The target is a bacterial right-handed parallel beta-helix repeat-containing protein.

Target sequence: MNPNVRACIAYVAGRLILGKNSSSIFDYSQSKHISLSGTVQERNVNVYDYDRSCHFHGSGSGGNFGLYDDGVSGHVDLKINGNKFEGYDHSSSCHFEGTARGNDISLYDFGDSAHFDFSF

Starting minibinder sequence: QSLKEKYLSLFRREYPGASQKAYDVTREVIERVEANPDMTRRQMNILAYDLAMKEGLSMSDQMAIERTLHKYLNEFKAREAAKKGIKNN

All structures and binding effects described here are computed predictions, not laboratory measurements.

Is a binder carrying M63E predicted to bind the target better or worse than the starting design?

Prediction: Far worse. The binder's M63, on helix 4, lies against the target's E86, H95 and F110, and with glutamate there the binder cannot be placed reliably. A negative charge probably suits neither the acidic E86 nor the nonpolar ring of F110.

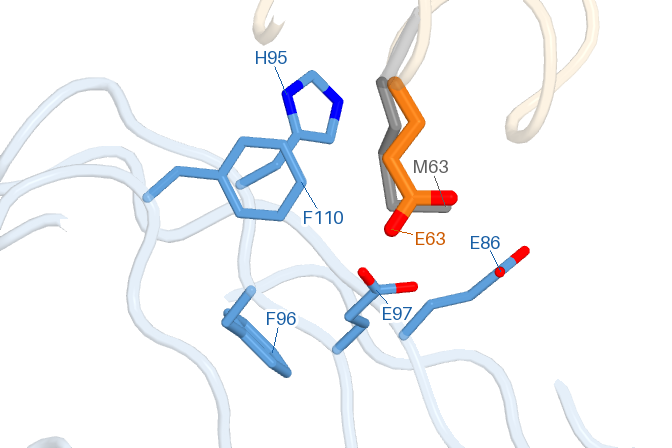
M63E overlaid on the earlier pose, with the old side chain gray, the new one orange and target residues, including E86, H95 and F110, blue. In every panel, a dashed line is a polar contact in that particular model; a bond that most other predictions lack is treated as absent in the text.

Should we expect M63R to leave binding intact, or change it?

Prediction: Change it, much for the worse. Arginine could in principle pair with the target's E86, yet no dependable complex emerges. Since both charges fare poorly, methionine's uncharged fit against the target's H95 and F110 seems to be what counts.

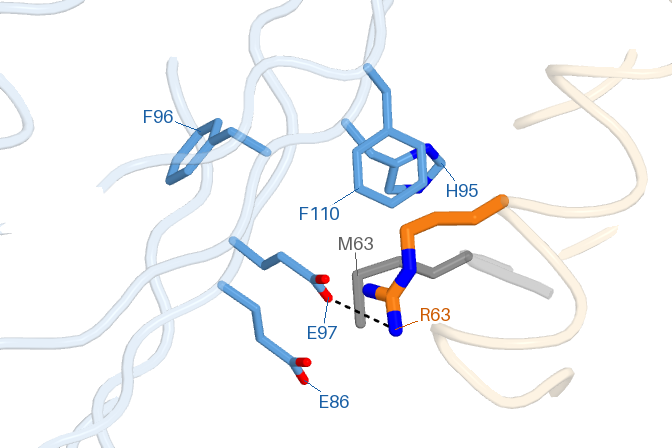
M63R beside target residues E86, H95, E97 and F110.

How does E66V change predicted binding?

Prediction: It erodes binding severely. The binder's E66, on helix 4, touches the target's C94, H95 and F110 and hydrogen bonds to both the backbone and side chain of H95. Valine leaves the binding mode uncertain, perhaps because it is too short to reach this surface and its branched shape is ill suited to a helix.

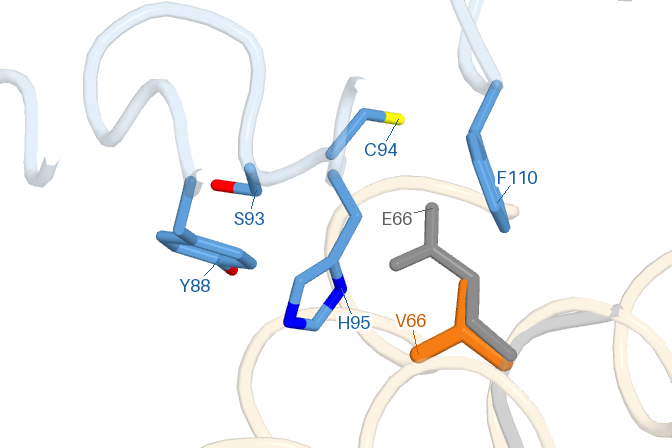
E66V overlaid on the earlier pose, near target residues C94, H95 and F110.

Is M63H likely to hurt the interaction?

Prediction: Yes, badly. No well-defined interface replaces methionine's contacts with the target's E86, H95 and F110. Histidine is mostly neutral, so avoiding charge appears insufficient here: a rigid, polar ring may not settle where a flexible, nonpolar chain does.

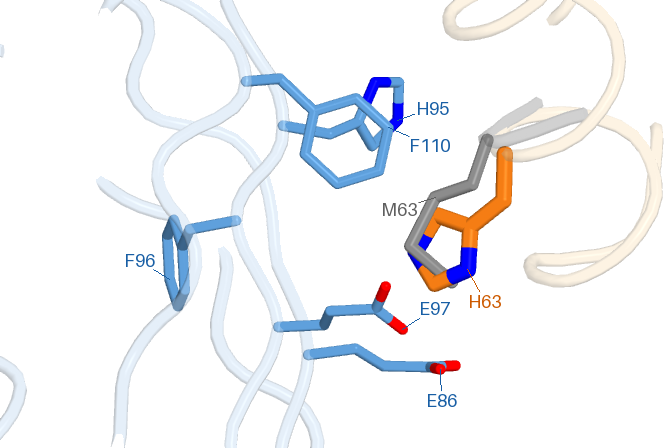
M63H overlaid on the earlier pose, among target residues E86, H95 and F110.

Would the M59R candidate be expected to bind better or worse than the best design so far?

Prediction: Much worse. The binder's M59, on helix 4, rests on the target's strand residues E86 and G87, whereas the arginine candidate has no convincing placement. Glycine has no side chain, so methionine may be covering an exposed patch of strand that a charged group covers poorly.

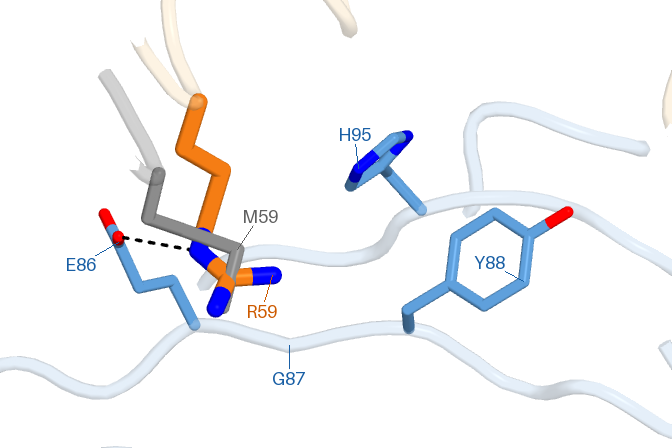
M59R beside target residues E86, G87 and Y88.

Should we expect R42F to preserve binding, or alter it?

Prediction: Alter it, greatly for the worse. From helix 3, the binder's R42 hydrogen bonds to the backbone of S91 in a target loop. Phenylalanine cannot donate that bond, and the docking becomes uncertain. The lost bond, the lost charge or the bulky ring could each be responsible.

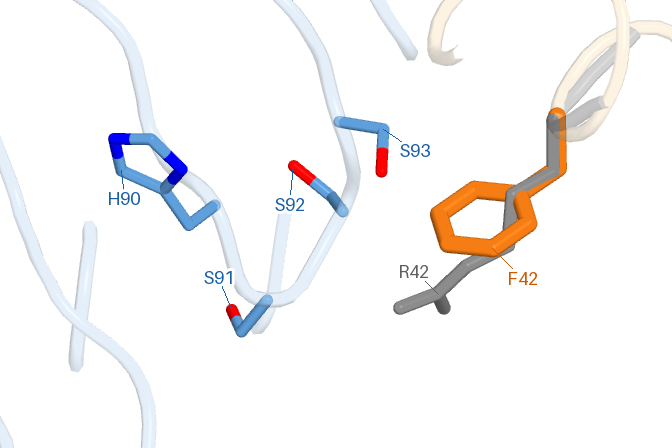
R42F overlaid on the earlier pose, near target residues H90, S91 and S92.

What does M59T do to modelled binding?

Prediction: It weakens binding sharply. Methionine's fit on the target's E86 and G87 again gives way to an unresolved complex. With both long arginine and short threonine doing poorly, this position seems to need reach and nonpolar character together.

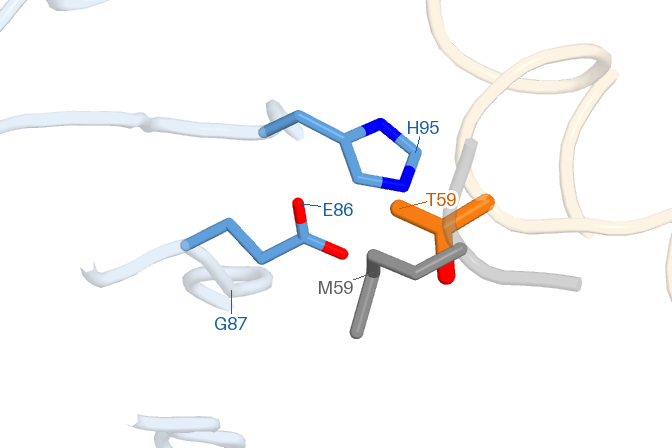
M59T with target residues E86, G87 and H95.

Is E66R likely to harm the interaction?

Prediction: Yes, severely. Glutamate's bonds to the target's H95 are given up, and no trustworthy arrangement takes their place. Arginine has the length that valine lacks, but its large, positive tip may fit poorly beside the target's H95 and F110.

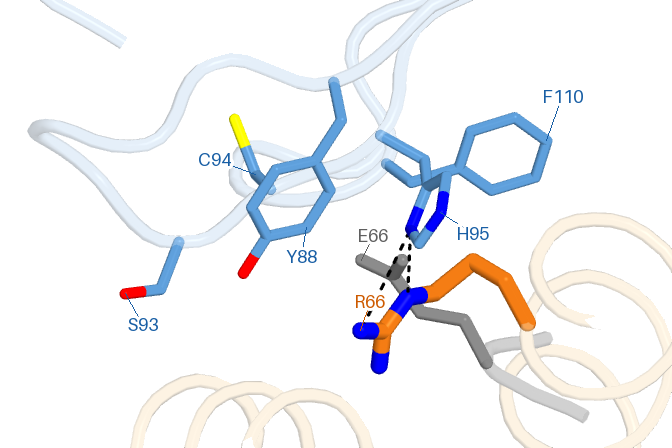
E66R beside target residues C94, H95 and F110.

Is the Y49G candidate predicted to bind better or worse than the best design so far?

Prediction: Far worse, so the starting design still stands. The binder's Y49, on helix 3, hydrogen bonds to the target's D77 and leans on its Y88 and H90. With glycine, the binder finds no clear position. Removing the ring probably costs contact surface, and glycine may also loosen the helix.

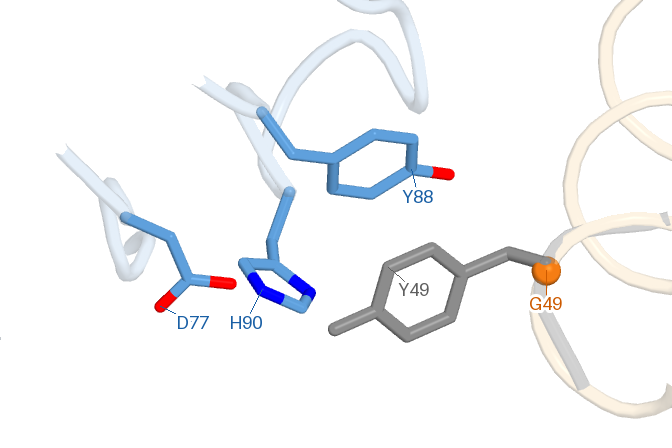
Y49G overlaid on the earlier pose, near target residues D77, Y88 and H90.

Should we expect E66M to leave binding as it is, or change it?

Prediction: Change it, much for the better. Methionine gives up glutamate's hydrogen bonds to the target's H95 and its contact with C94, but still lies against H95 and F110. Taken with valine and arginine, this suggests that those rings prefer a long, flexible, uncharged partner.

Other contacts shift too. The binder's R42 moves its hydrogen bond from the backbone of target S91 to that of S92, and the binder's N45 moves its own from the backbone of target S93 to that of F110. Binder M59 gains contact with target K79, while binder Y49 leaves target H90. E66M is carried forward.

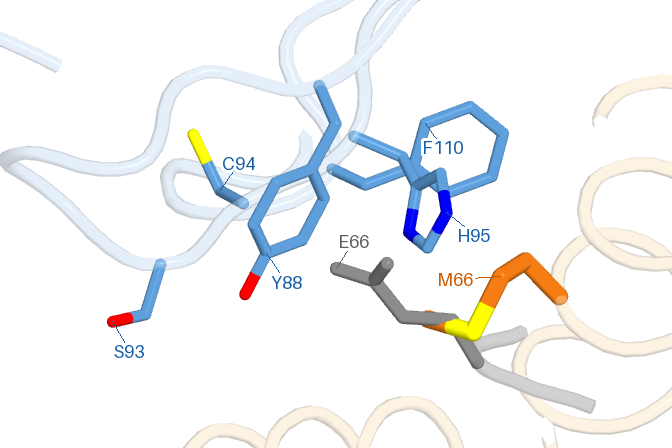
E66M among target residues C94, H95 and F110.

How does adding Q62S affect predicted binding?

Prediction: It erodes binding greatly compared with the E66M design. The binder's Q62, on helix 4, both touches and hydrogen bonds to the target's H95. Serine keeps the touch but loses the bond, probably for lack of reach. Binder M59 also loses target K79, and a new hydrogen bond from binder Y49 to target H90 does not compensate.

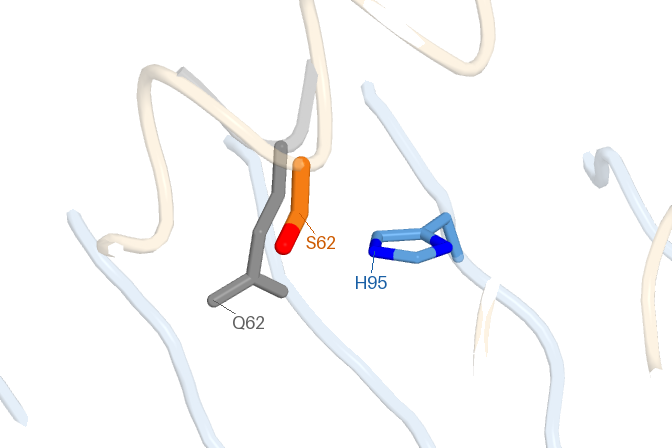
Q62S beside the target's H95.

Is Q62W likely to hurt the interaction?

Prediction: Yes, a great deal. Once tryptophan replaces the glutamine bonded to the target's H95, the binder cannot be docked with any certainty. The large ring may crowd the site, which, together with the serine result, points to a need for a medium-length polar side chain.

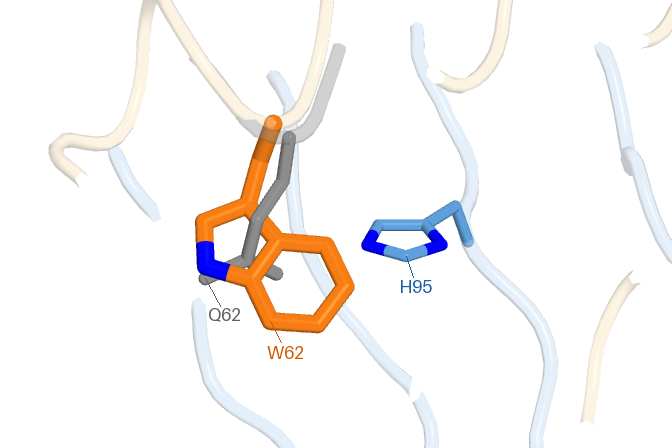
Q62W overlaid on the earlier pose, next to the target's H95.

Would the H70D candidate be expected to bind better or worse than the best design so far?

Prediction: Better. In the E66M design, the binder's H70, on helix 4, simply rests on the target's F110. Aspartate keeps that contact, and also touches the target's Y108 and hydrogen bonds to it. A carboxylate is a good acceptor for a tyrosine hydroxyl, which may explain the gain. In addition, binder R41 now meets target S113, and binder R67 meets target F110. H70D is carried forward alongside E66M.

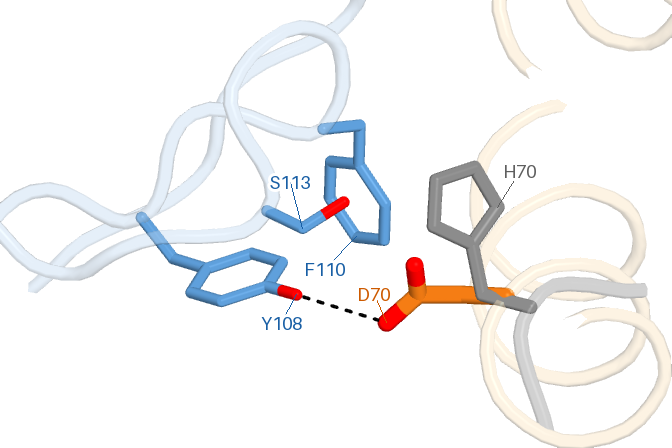
H70D with target residues Y108, F110 and S113.

Should we expect R42K to leave binding intact, or change it?

Prediction: Leave it about level with the E66M+H70D design. The binder's R42 hydrogen bonds to the backbone of the target's S92, while lysine makes no lasting contact. That bond thus appears dispensable here, and the earlier phenylalanine result may owe more to losing a flexible, charged side chain. R42 is retained.

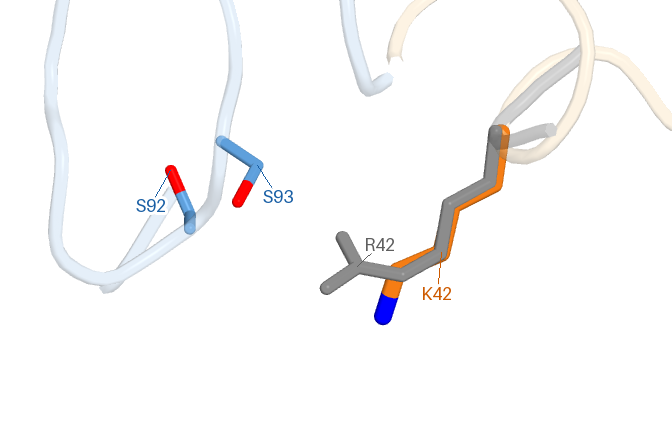
R42K near target residues S92 and S93.

What does N45Y do to modelled binding?

Prediction: It weakens binding sharply. The binder's N45, on helix 3, hydrogen bonds to the backbone of the target's F110, whereas tyrosine only presses against that residue. Binder R41 also loses its bond and contact with target S113, and binder R67 parts from target F110, suggesting that the larger ring displaces neighboring contacts.

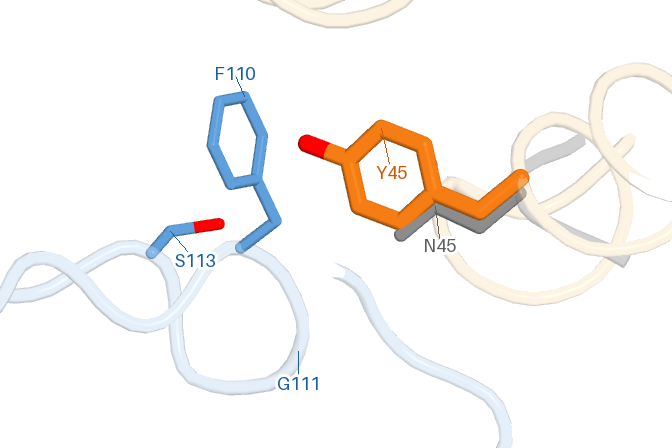
N45Y beside target residues F110, G111 and S113.

Is S60D likely to harm the interaction?

Prediction: No, it probably stays about the same. The binder's S60, on helix 4, hydrogen bonds to the target's K79. Aspartate makes this a salt bridge but also sits close to the target's negatively charged E86, so attraction and repulsion may cancel. The mutation is not kept.

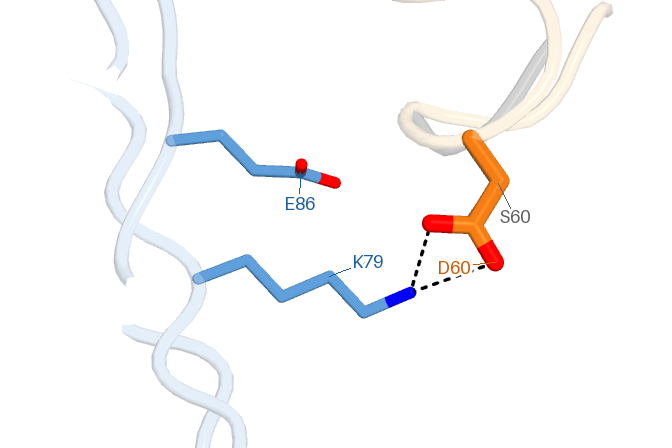
S60D with target residues K79 and E86.

Is the L73F candidate predicted to bind better or worse than the best design so far?

Prediction: Neither; about the same. At binder position 73, on helix 4, neither leucine nor phenylalanine touches the target consistently, so the added ring presumably has nothing to engage. L73 stays.

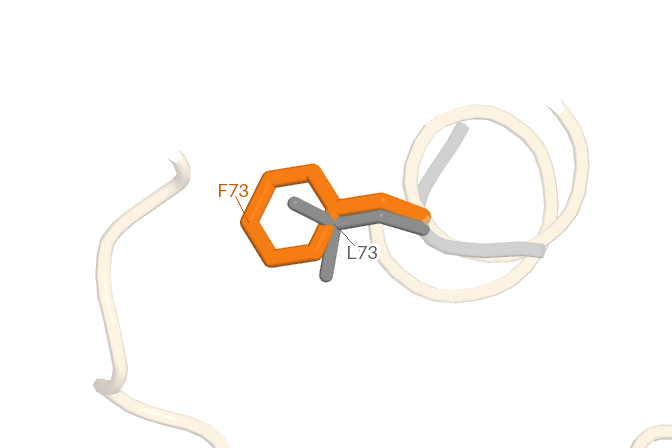
L73F on the binder, with no target residue near enough to be drawn.

Should we expect D70Y to preserve binding, or alter it?

Prediction: Alter it, much for the worse. Tyrosine still touches the target's Y108 but loses aspartate's hydrogen bond to it and the contact with target F110. Binder R41 and R67 also stop resting against target S113 and F110, respectively. A compact acceptor seems to suit this spot better than the ring of either histidine or tyrosine.

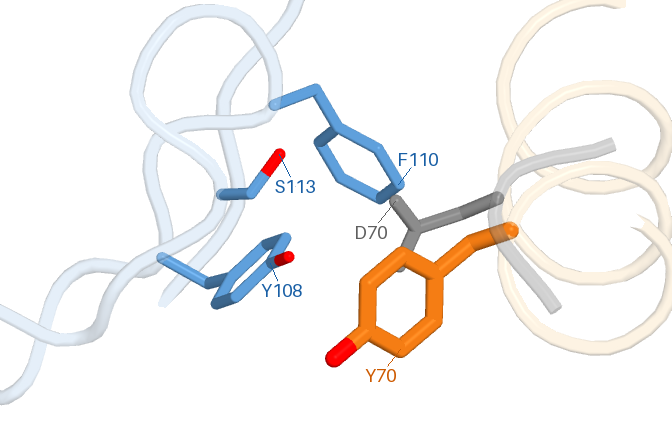
D70Y beside target residues Y108, F110 and S113.

The best design overall is E66M+H70D, which has a confidently modelled interface and is predicted to bind far better than the start.

Final sequence: QSLKEKYLSLFRREYPGASQKAYDVTREVIERVEANPDMTRRQMNILAYDLAMKEGLSMSDQMAIMRTLDKYLNEFKAREAAKKGIKNN

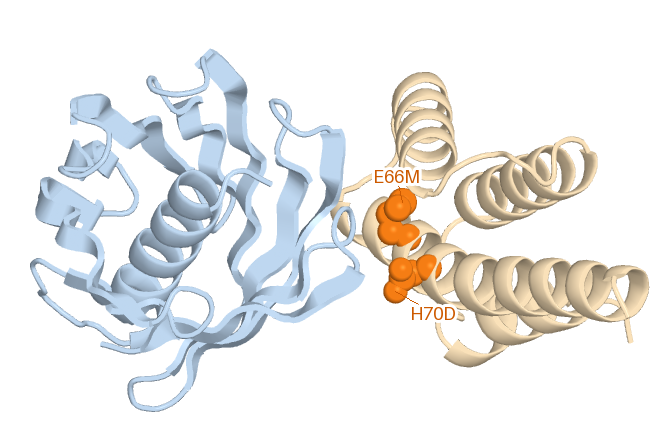
The final complex, with the target pale blue, the binder pale orange and the binder's M66 and D70 side chains as orange spheres.

The predictions favor a binder whose helix 4 covers the target's H95 and F110 and the neighboring strand residues E86 and G87 with long, flexible, nonpolar side chains, here methionines at binder positions 59, 63 and 66. Around this core they favor polar groups of suitable length: the binder's Q62 for target H95, its D70 for target Y108, and its N45 for the backbone of target F110. Tyrosine is preferred to glycine at binder position 49, where the ring ends up against the target's Y88 and H95. The binder's R67 forms salt bridges with target E86 and E97, and its R41 bonds to target S113, though neither arginine is tested by mutation.

On the binder, the predictions tolerate lysine at 42, aspartate at 60 and phenylalanine at 73, without gain. They disfavor charged, polar or short branched replacements for the core methionines, a shortened side chain at 62, and bulky aromatic rings at 42, 45, 62 and 70.